Engineer: The target is ACR from Methanocella: MAVLRKGDGTVVASEVEMADTLLKQTIGLMFRKSIPSGYAMIFDMRREQYISIHMMFVFFPIDLVYLDRNRRIIDIKRHLRPWIGVAAAKKPARYAIELPDGTVEACGLKESETLEW

The starting design is a 75-residue minibinder: SNKEELKRMLSKVKNEKLSKEELDALADQANRVMYRVIRSKEEGKITRAQYYEQMGLVYGILLKTIAKQQALEAQ

Folding the sequences together gives this model.
């Protein structure tokens, strides 16, 4: 099983789910009751493109990071609100990672950091 | 316009028999239009009412696409 880490080895998530099909990406975290601490969903978009996400039928807040093709964080969205939250990446991204609310702050995730999985 | 494109997409997913690949393409297109709708709202180019209308169309397309893809995968 994959583990999401910062470059210094800090574990960001130990329960990683890959959204690697368009259907999985469209559903995302919809209809889930909750996600555990230490969870991540990684969206692999196959190429860099402008990505947006929505929170419809997502019942809890999340943090979100967008990464380029080199797995560098290029945009961070914190505390996306249940149901009404939306996020459009400010520049093209290859990956989006959905995380439990508060993970960005707890792990000190910053733009330009590289993540590994 | 984004609204007219979304209406055509919704009609297509509701009224046509689509393959898995066509459903994938439609979902991808809906996500691209969603990006433009969000940016238009952020840039003040559409009203709040227009934003909710267009996002409603996006959600309708995505939900129908999910349902049809799940039905295909059950076979």
């Amino acid at each position: 099983m994959a583990v999401l880490r910062k470059g210094d080895g800090t574990v960001v998530a130990s329960e990683v789910e890959m959204a690697d099909t368009l259907l999985k990406q469209t559903i995302g975290l919809m209809f889930r009751k909750s996600i555990p601490s230490g969870y991540a969903m990684i969206f692999d978009m196959r190429r860099e493109q402008y990505i947006s996400i929505h929170m419809m039928f997502v019942f809890f807040p999340i943090d979100l990071v967008y990464l380029d093709r080199n797995r560098r964080i290029i945009d961070i969205k914190r505390h996306l609100r249940p149901w009404i939250g939306v996020a459009a990446a400010k520049k093209p991204a290859r990956y989006a990672i959905e995380l439990p609310d508060g993970t960005v702050e707890a792990c000190g995730l910053k733009e330009s950091e590289t993540l590994e999985w | 316009s984004n609204k007219e494109e979304l209406k055509r997409m919704l009609s297509k997913v509701k009224n046509e028999k689509l393959s898995k690949e066509e459903l994938d393409a439609l979902a991808d297109q809906a996500n691209r239009v969603m990006y433009r709708v969000i940016r238009s709202k952020e840039e003040g180019k559409i009203t709040r009412a227009q934003y909710y209308e267009q996002m409603g169309l996006v959600y309708g397309i995505l939900l129908k696409t999910i349902a049809k893809q799940q039905a295909l995968e059950a076979q």

Where do they meet?

Analyst: The binder's second helix lies mainly against the target's strands and loops, around S52 and A88. Its third helix covers a largely hydrophobic patch including target L23, T26, I27 and M56. All structures and binding outcomes here are computed, and would need testing at the bench.

Engineer: What happens to binding when the binder carries E to W at position 73?

Analyst: It probably deteriorates. Binder E73 only grazes target L23, and the tryptophan design has no reliable pose, so contacts cannot explain the loss. The start remains the incumbent, our best design so far.

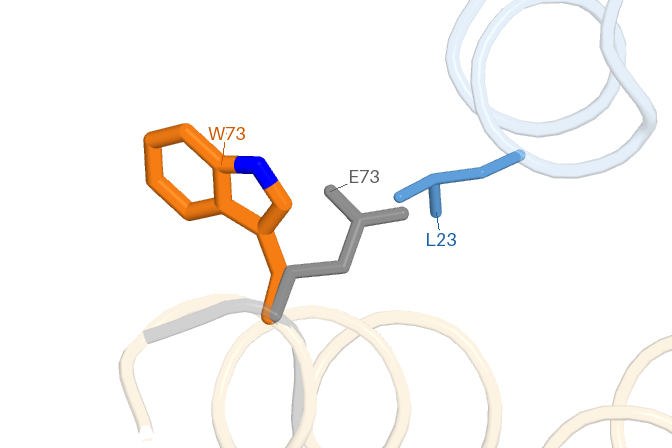
E to W at position 73, overlaid on the earlier pose beside target L23, with the old side chain gray, the new one orange and target residues blue. In every panel, a dashed line is a polar contact in that particular model; the text counts only contacts that most of the models share.

Engineer: I need to at least match the incumbent. Does D to V at position 24 clear that bar?

Analyst: No, it is predicted to fall far short. Binder D24 rests against target L22; with valine, the binder's placement becomes uncertain. Valine's poor fit to helices may contribute.

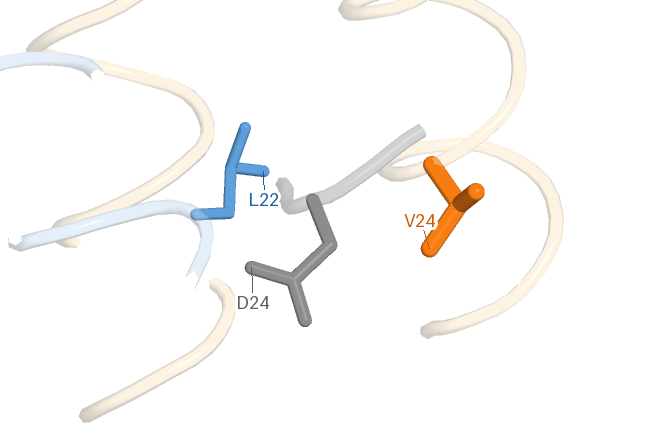
D to V at position 24, beside target L22.

Engineer: Can I order I to Q at position 38 with I to S at position 66 without losing binding?

Analyst: No, binding likely drops sharply. Binder I38 contacts target V86 and A88, while binder I66 meets target L23, T26, I27 and M30. No dependable pose remains. Polar replacements plausibly weaken both patches, but their effects cannot be separated.

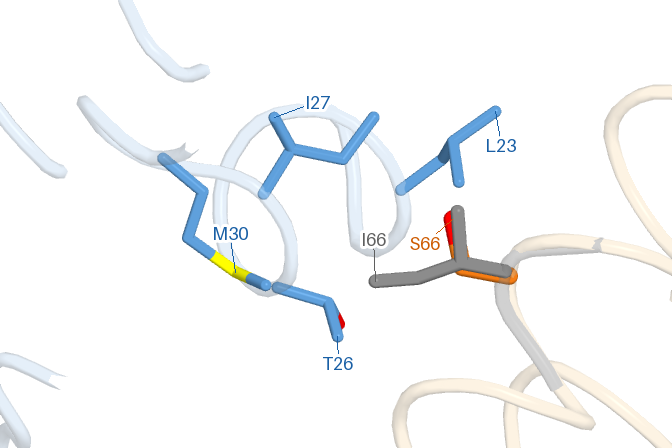
I to S at position 66, overlaid on the earlier pose beside target L23, T26, I27 and M30.

Engineer: True or false: M to K at position 34 boosts affinity.

Analyst: True, predicted affinity rises greatly, making this the incumbent. Methionine lies against target S52 and H54, whereas lysine hydrogen-bonds to S52 and its backbone, suggesting this strand suits a donor. The pose also shifts: binder R39 and E42 reach target A88 and V86 respectively, while binder D24 leaves target L22.

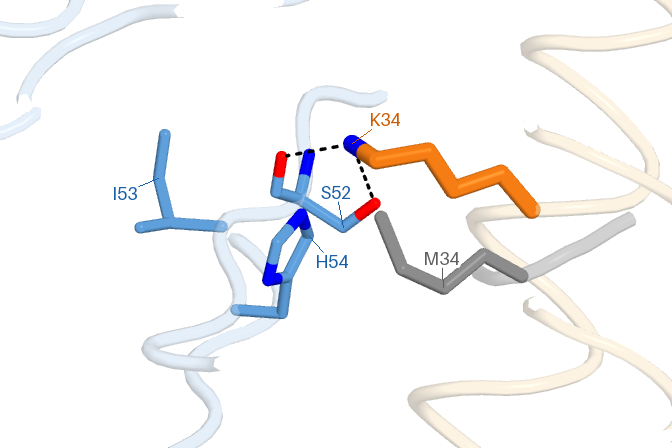
M to K at position 34, beside target S52, I53 and H54.

Engineer: With L to F at position 63, does the binder become less sticky?

Analyst: Yes, it is predicted to, so the incumbent stays. Leucine skims target T26, while phenylalanine presses against T26 and I27. However, binder Y59 loses target M30, perhaps because the neighbouring rings compete for room.

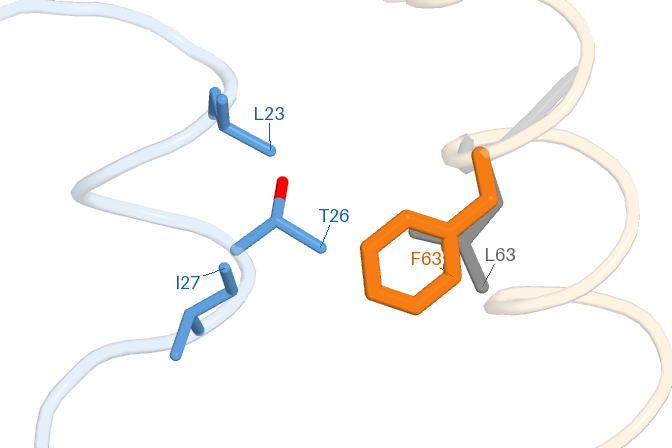
L to F at position 63, beside target L23, T26 and I27.

Engineer: What happens with Y to R at position 35?

Analyst: Binding probably deteriorates severely. Tyrosine nestles against target Y50, I51, S52 and A88 and hydrogen-bonds to the A89 backbone. Arginine only brushes target Q49, Y50 and S52, and binder K34 loses its backbone bond. A flexible, charged chain apparently cannot replace the ring.

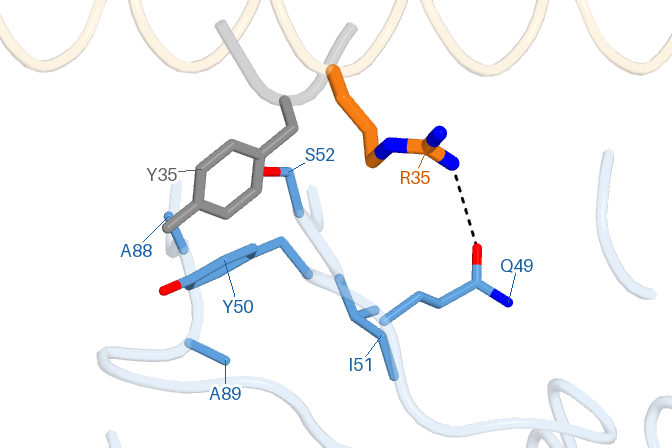
Y to R at position 35, beside target Q49, Y50, I51, S52, A88 and A89.

Engineer: Does R to Q at position 39, with Q to I at position 69, at least match the incumbent?

Analyst: No, it is expected to fall short. Binder position 39 loses its contact with target A88, while position 69 hardly reaches target L22 either way. The lost packing may matter, but neither substitution is isolated.

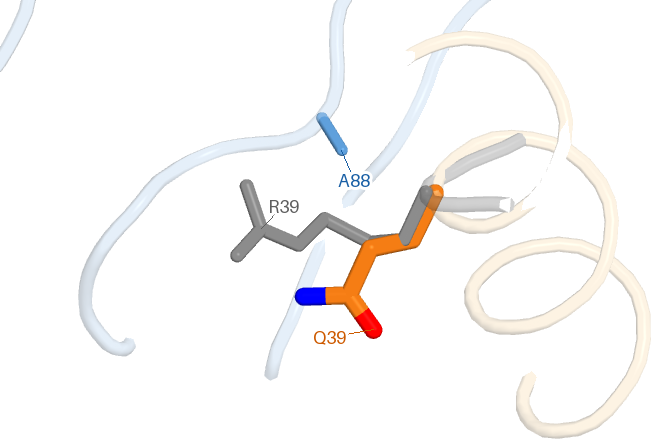
R to Q at position 39, beside target A88.

Engineer: Can I order Y to V at position 51 without worrying about binding?

Analyst: Yes, predicted binding improves, and this becomes the incumbent. Valine gives up tyrosine's contact with target V86, but binder I38 gains target A87 and A88, and binder R48 gains target I84. Although some other contacts disappear, removing bulk may let these neighbours settle closer.

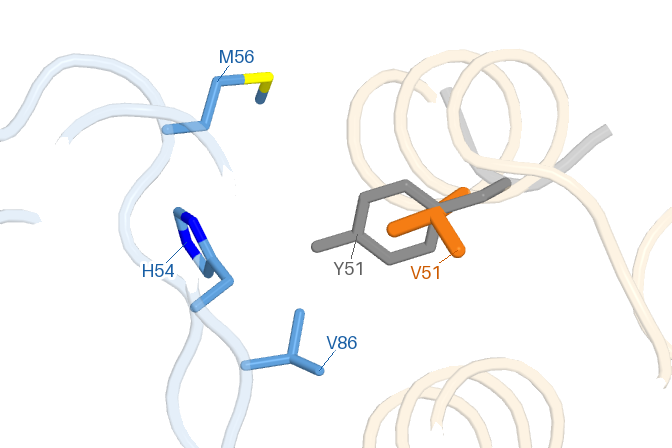
Y to V at position 51, beside target H54, M56 and V86.

Engineer: True or false: Y to N at position 35 with Y to F at position 52 raises affinity.

Analyst: False; computed affinity falls steeply. Binder N35 bonds to the backbone of target Y50 and S52 but loses most of tyrosine's packing. Binder F52 keeps target M56 but lacks the hydroxyl that bonds to the backbone of target W83. Either loss could contribute.

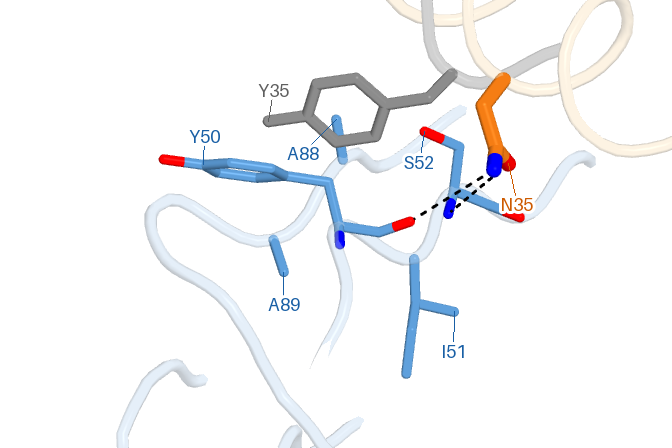
Y to N at position 35, beside target Y50, I51, S52, A88 and A89.

Engineer: Does L to A at position 62 make the binder less sticky?

Analyst: Yes, modelled binding weakens. Leucine sits against target L22 and T26, which alanine scarcely reaches. A methyl group seems too short to cover this part of the target helix.

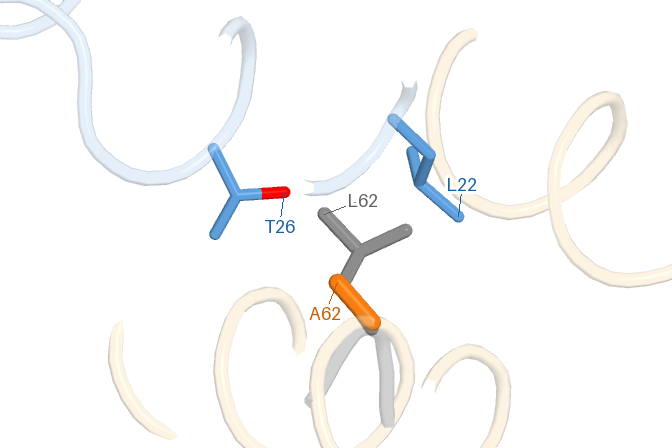
L to A at position 62, beside target L22 and T26.

Engineer: What happens with Y to L at position 59 plus L to F at position 63?

Analyst: Binding probably improves, and both enter the incumbent. Binder Y59 contacts target T26, M30 and M56, whereas leucine only grazes T26 and H54. Binder F63 turns a marginal touch into packing against target T26 and I27, and binder M55 gains target M56. Since F63 fares worse beside Y59 earlier, leucine may make room for it, though position 51 also differs between those designs.

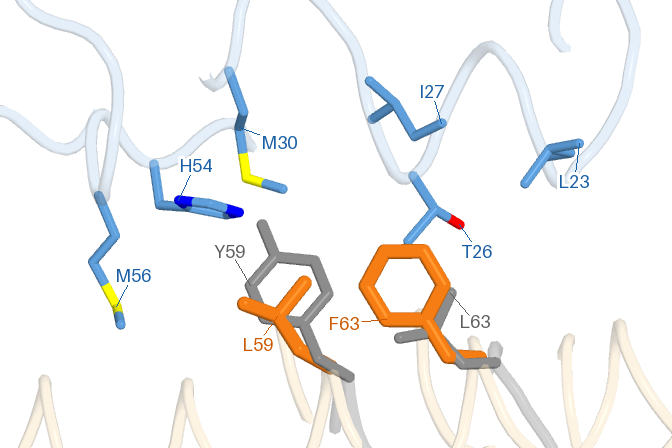
Y to L at position 59 and L to F at position 63, beside target T26, I27, M30, H54 and M56.

Engineer: Does Y to N at position 35, by itself, clear the incumbent's bar?

Analyst: No, it is predicted to fall well short. Asparagine makes hydrogen bonds to target Y50 and S52, but forfeits the ring's packing against target Y50, I51 and A88 and the bond to A89. The new polar contacts apparently cannot compensate.

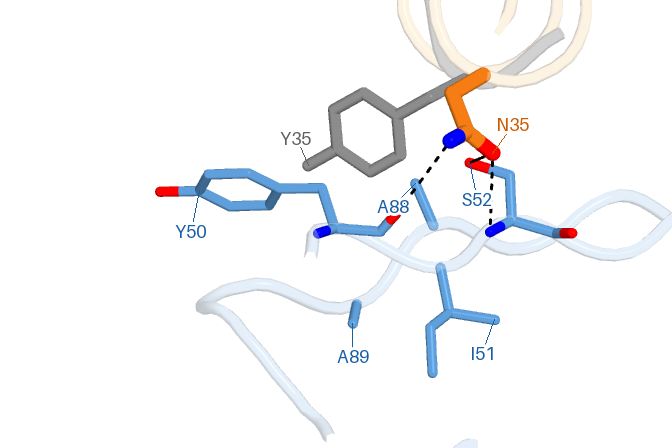
Y to N at position 35, beside target Y50, I51, S52, A88 and A89.

Engineer: Can I safely order A to T at position 27?

Analyst: No, binding likely drops. Threonine engages target L22 more fully than alanine, but binder L62 loses that same residue. This may trade away a better hydrophobic contact.

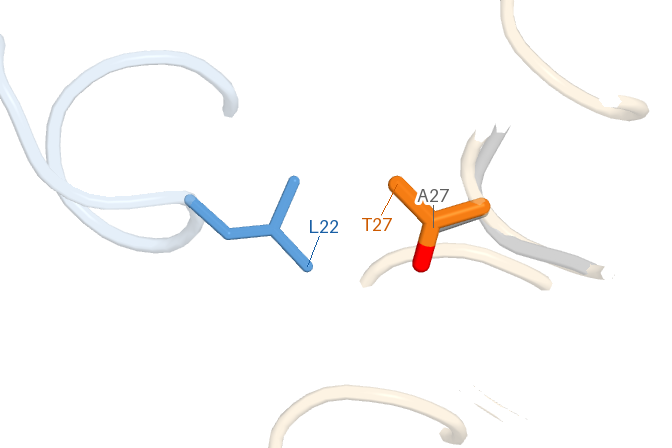
A to T at position 27, beside target L22.

Engineer: True or false: Y to I at position 35 increases affinity.

Analyst: False; predicted affinity drops greatly. Of tyrosine's partners, isoleucine keeps only target Y50, and binder I38 and R39 both lose target A88. Hydrophobicity without tyrosine's reach and hydroxyl seems insufficient.

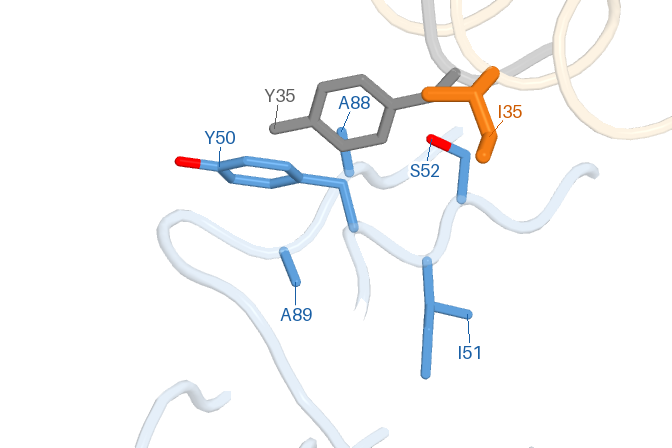
Y to I at position 35, beside target Y50, I51, S52, A88 and A89.

Engineer: Is the binder less sticky with F to Y at position 63 and Q to F at position 70?

Analyst: Yes, according to the prediction. Binder F70 meets target L23 more fully than glutamine does, but binder Y63 keeps only target T26, losing I27, and binder L62 loses target L22. A hydroxyl may suit this greasy patch poorly, though either substitution could be responsible.

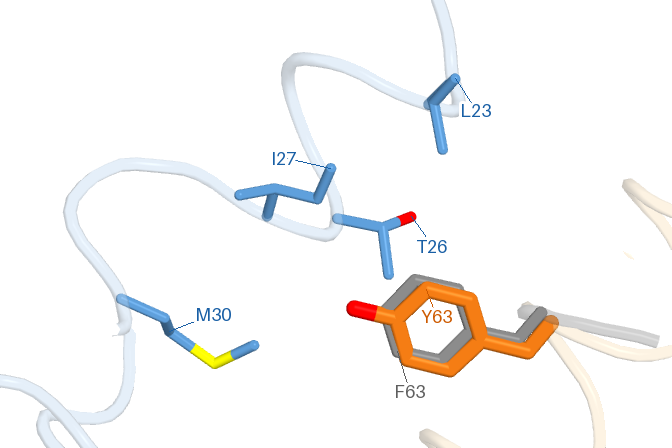
F to Y at position 63, beside target L23, T26, I27 and M30.

Engineer: What happens with I to L at position 66?

Analyst: Binding probably deteriorates. Both side chains contact target L22 and L23, but binder L62 again loses target L22. The different branching may disturb nearby packing.

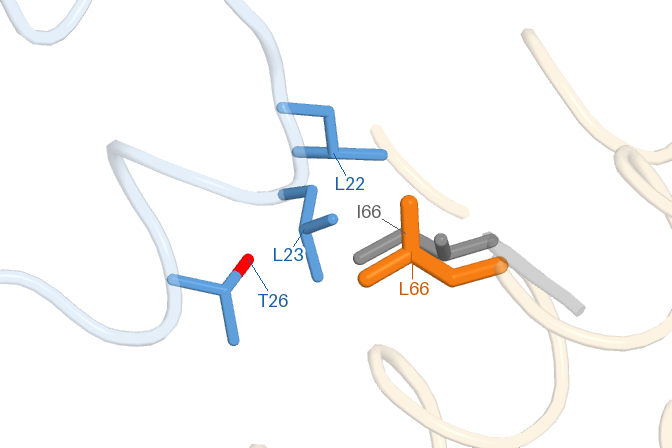
I to L at position 66, beside target L22, L23 and T26.

Engineer: Which design is best overall?

Analyst: The one combining M to K at position 34, Y to V at position 51, Y to L at position 59 and L to F at position 63. Its interface is confidently modelled, and its predicted binding far exceeds the start's: SNKEELKRMLSKVKNEKLSKEELDALADQANRVKYRVIRSKEEGKITRAQVYEQMGLVLGILFKTIAKQQALEAQ

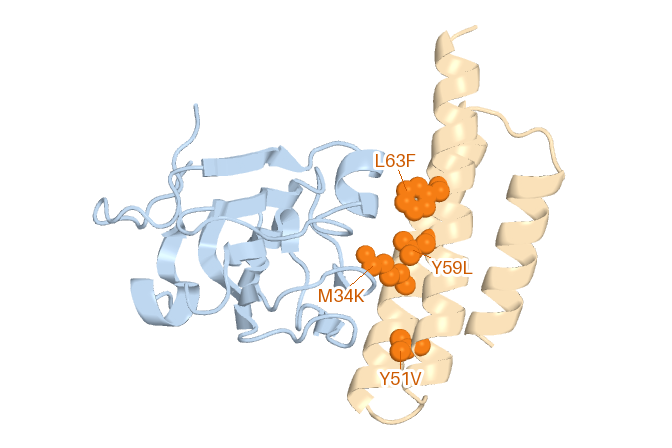
The final complex, with the target pale blue, the binder pale orange and side chains differing from the start as orange spheres.

Engineer: What does this target want from a binder?

Analyst: Along the target's strands, the predictions favor a hydrogen-bond donor at binder position 34 for target S52, tyrosine at 35 for broad packing and the target A89 backbone, and hydrophobic I38 alongside them. In the best design, binder D28 also forms a salt bridge with target R47, and binder Y52 bonds to the target W83 backbone, though neither is tested alone.

Against the target helix from L22 to I27, they favor hydrophobic binder residues L62, F63 and I66, with F63 accompanied by the smaller L59. They also prefer valine to tyrosine at binder position 51. They disfavor replacing binder Y35, shortening L62, swapping I66 for leucine, or placing valine at 24 or threonine at 27.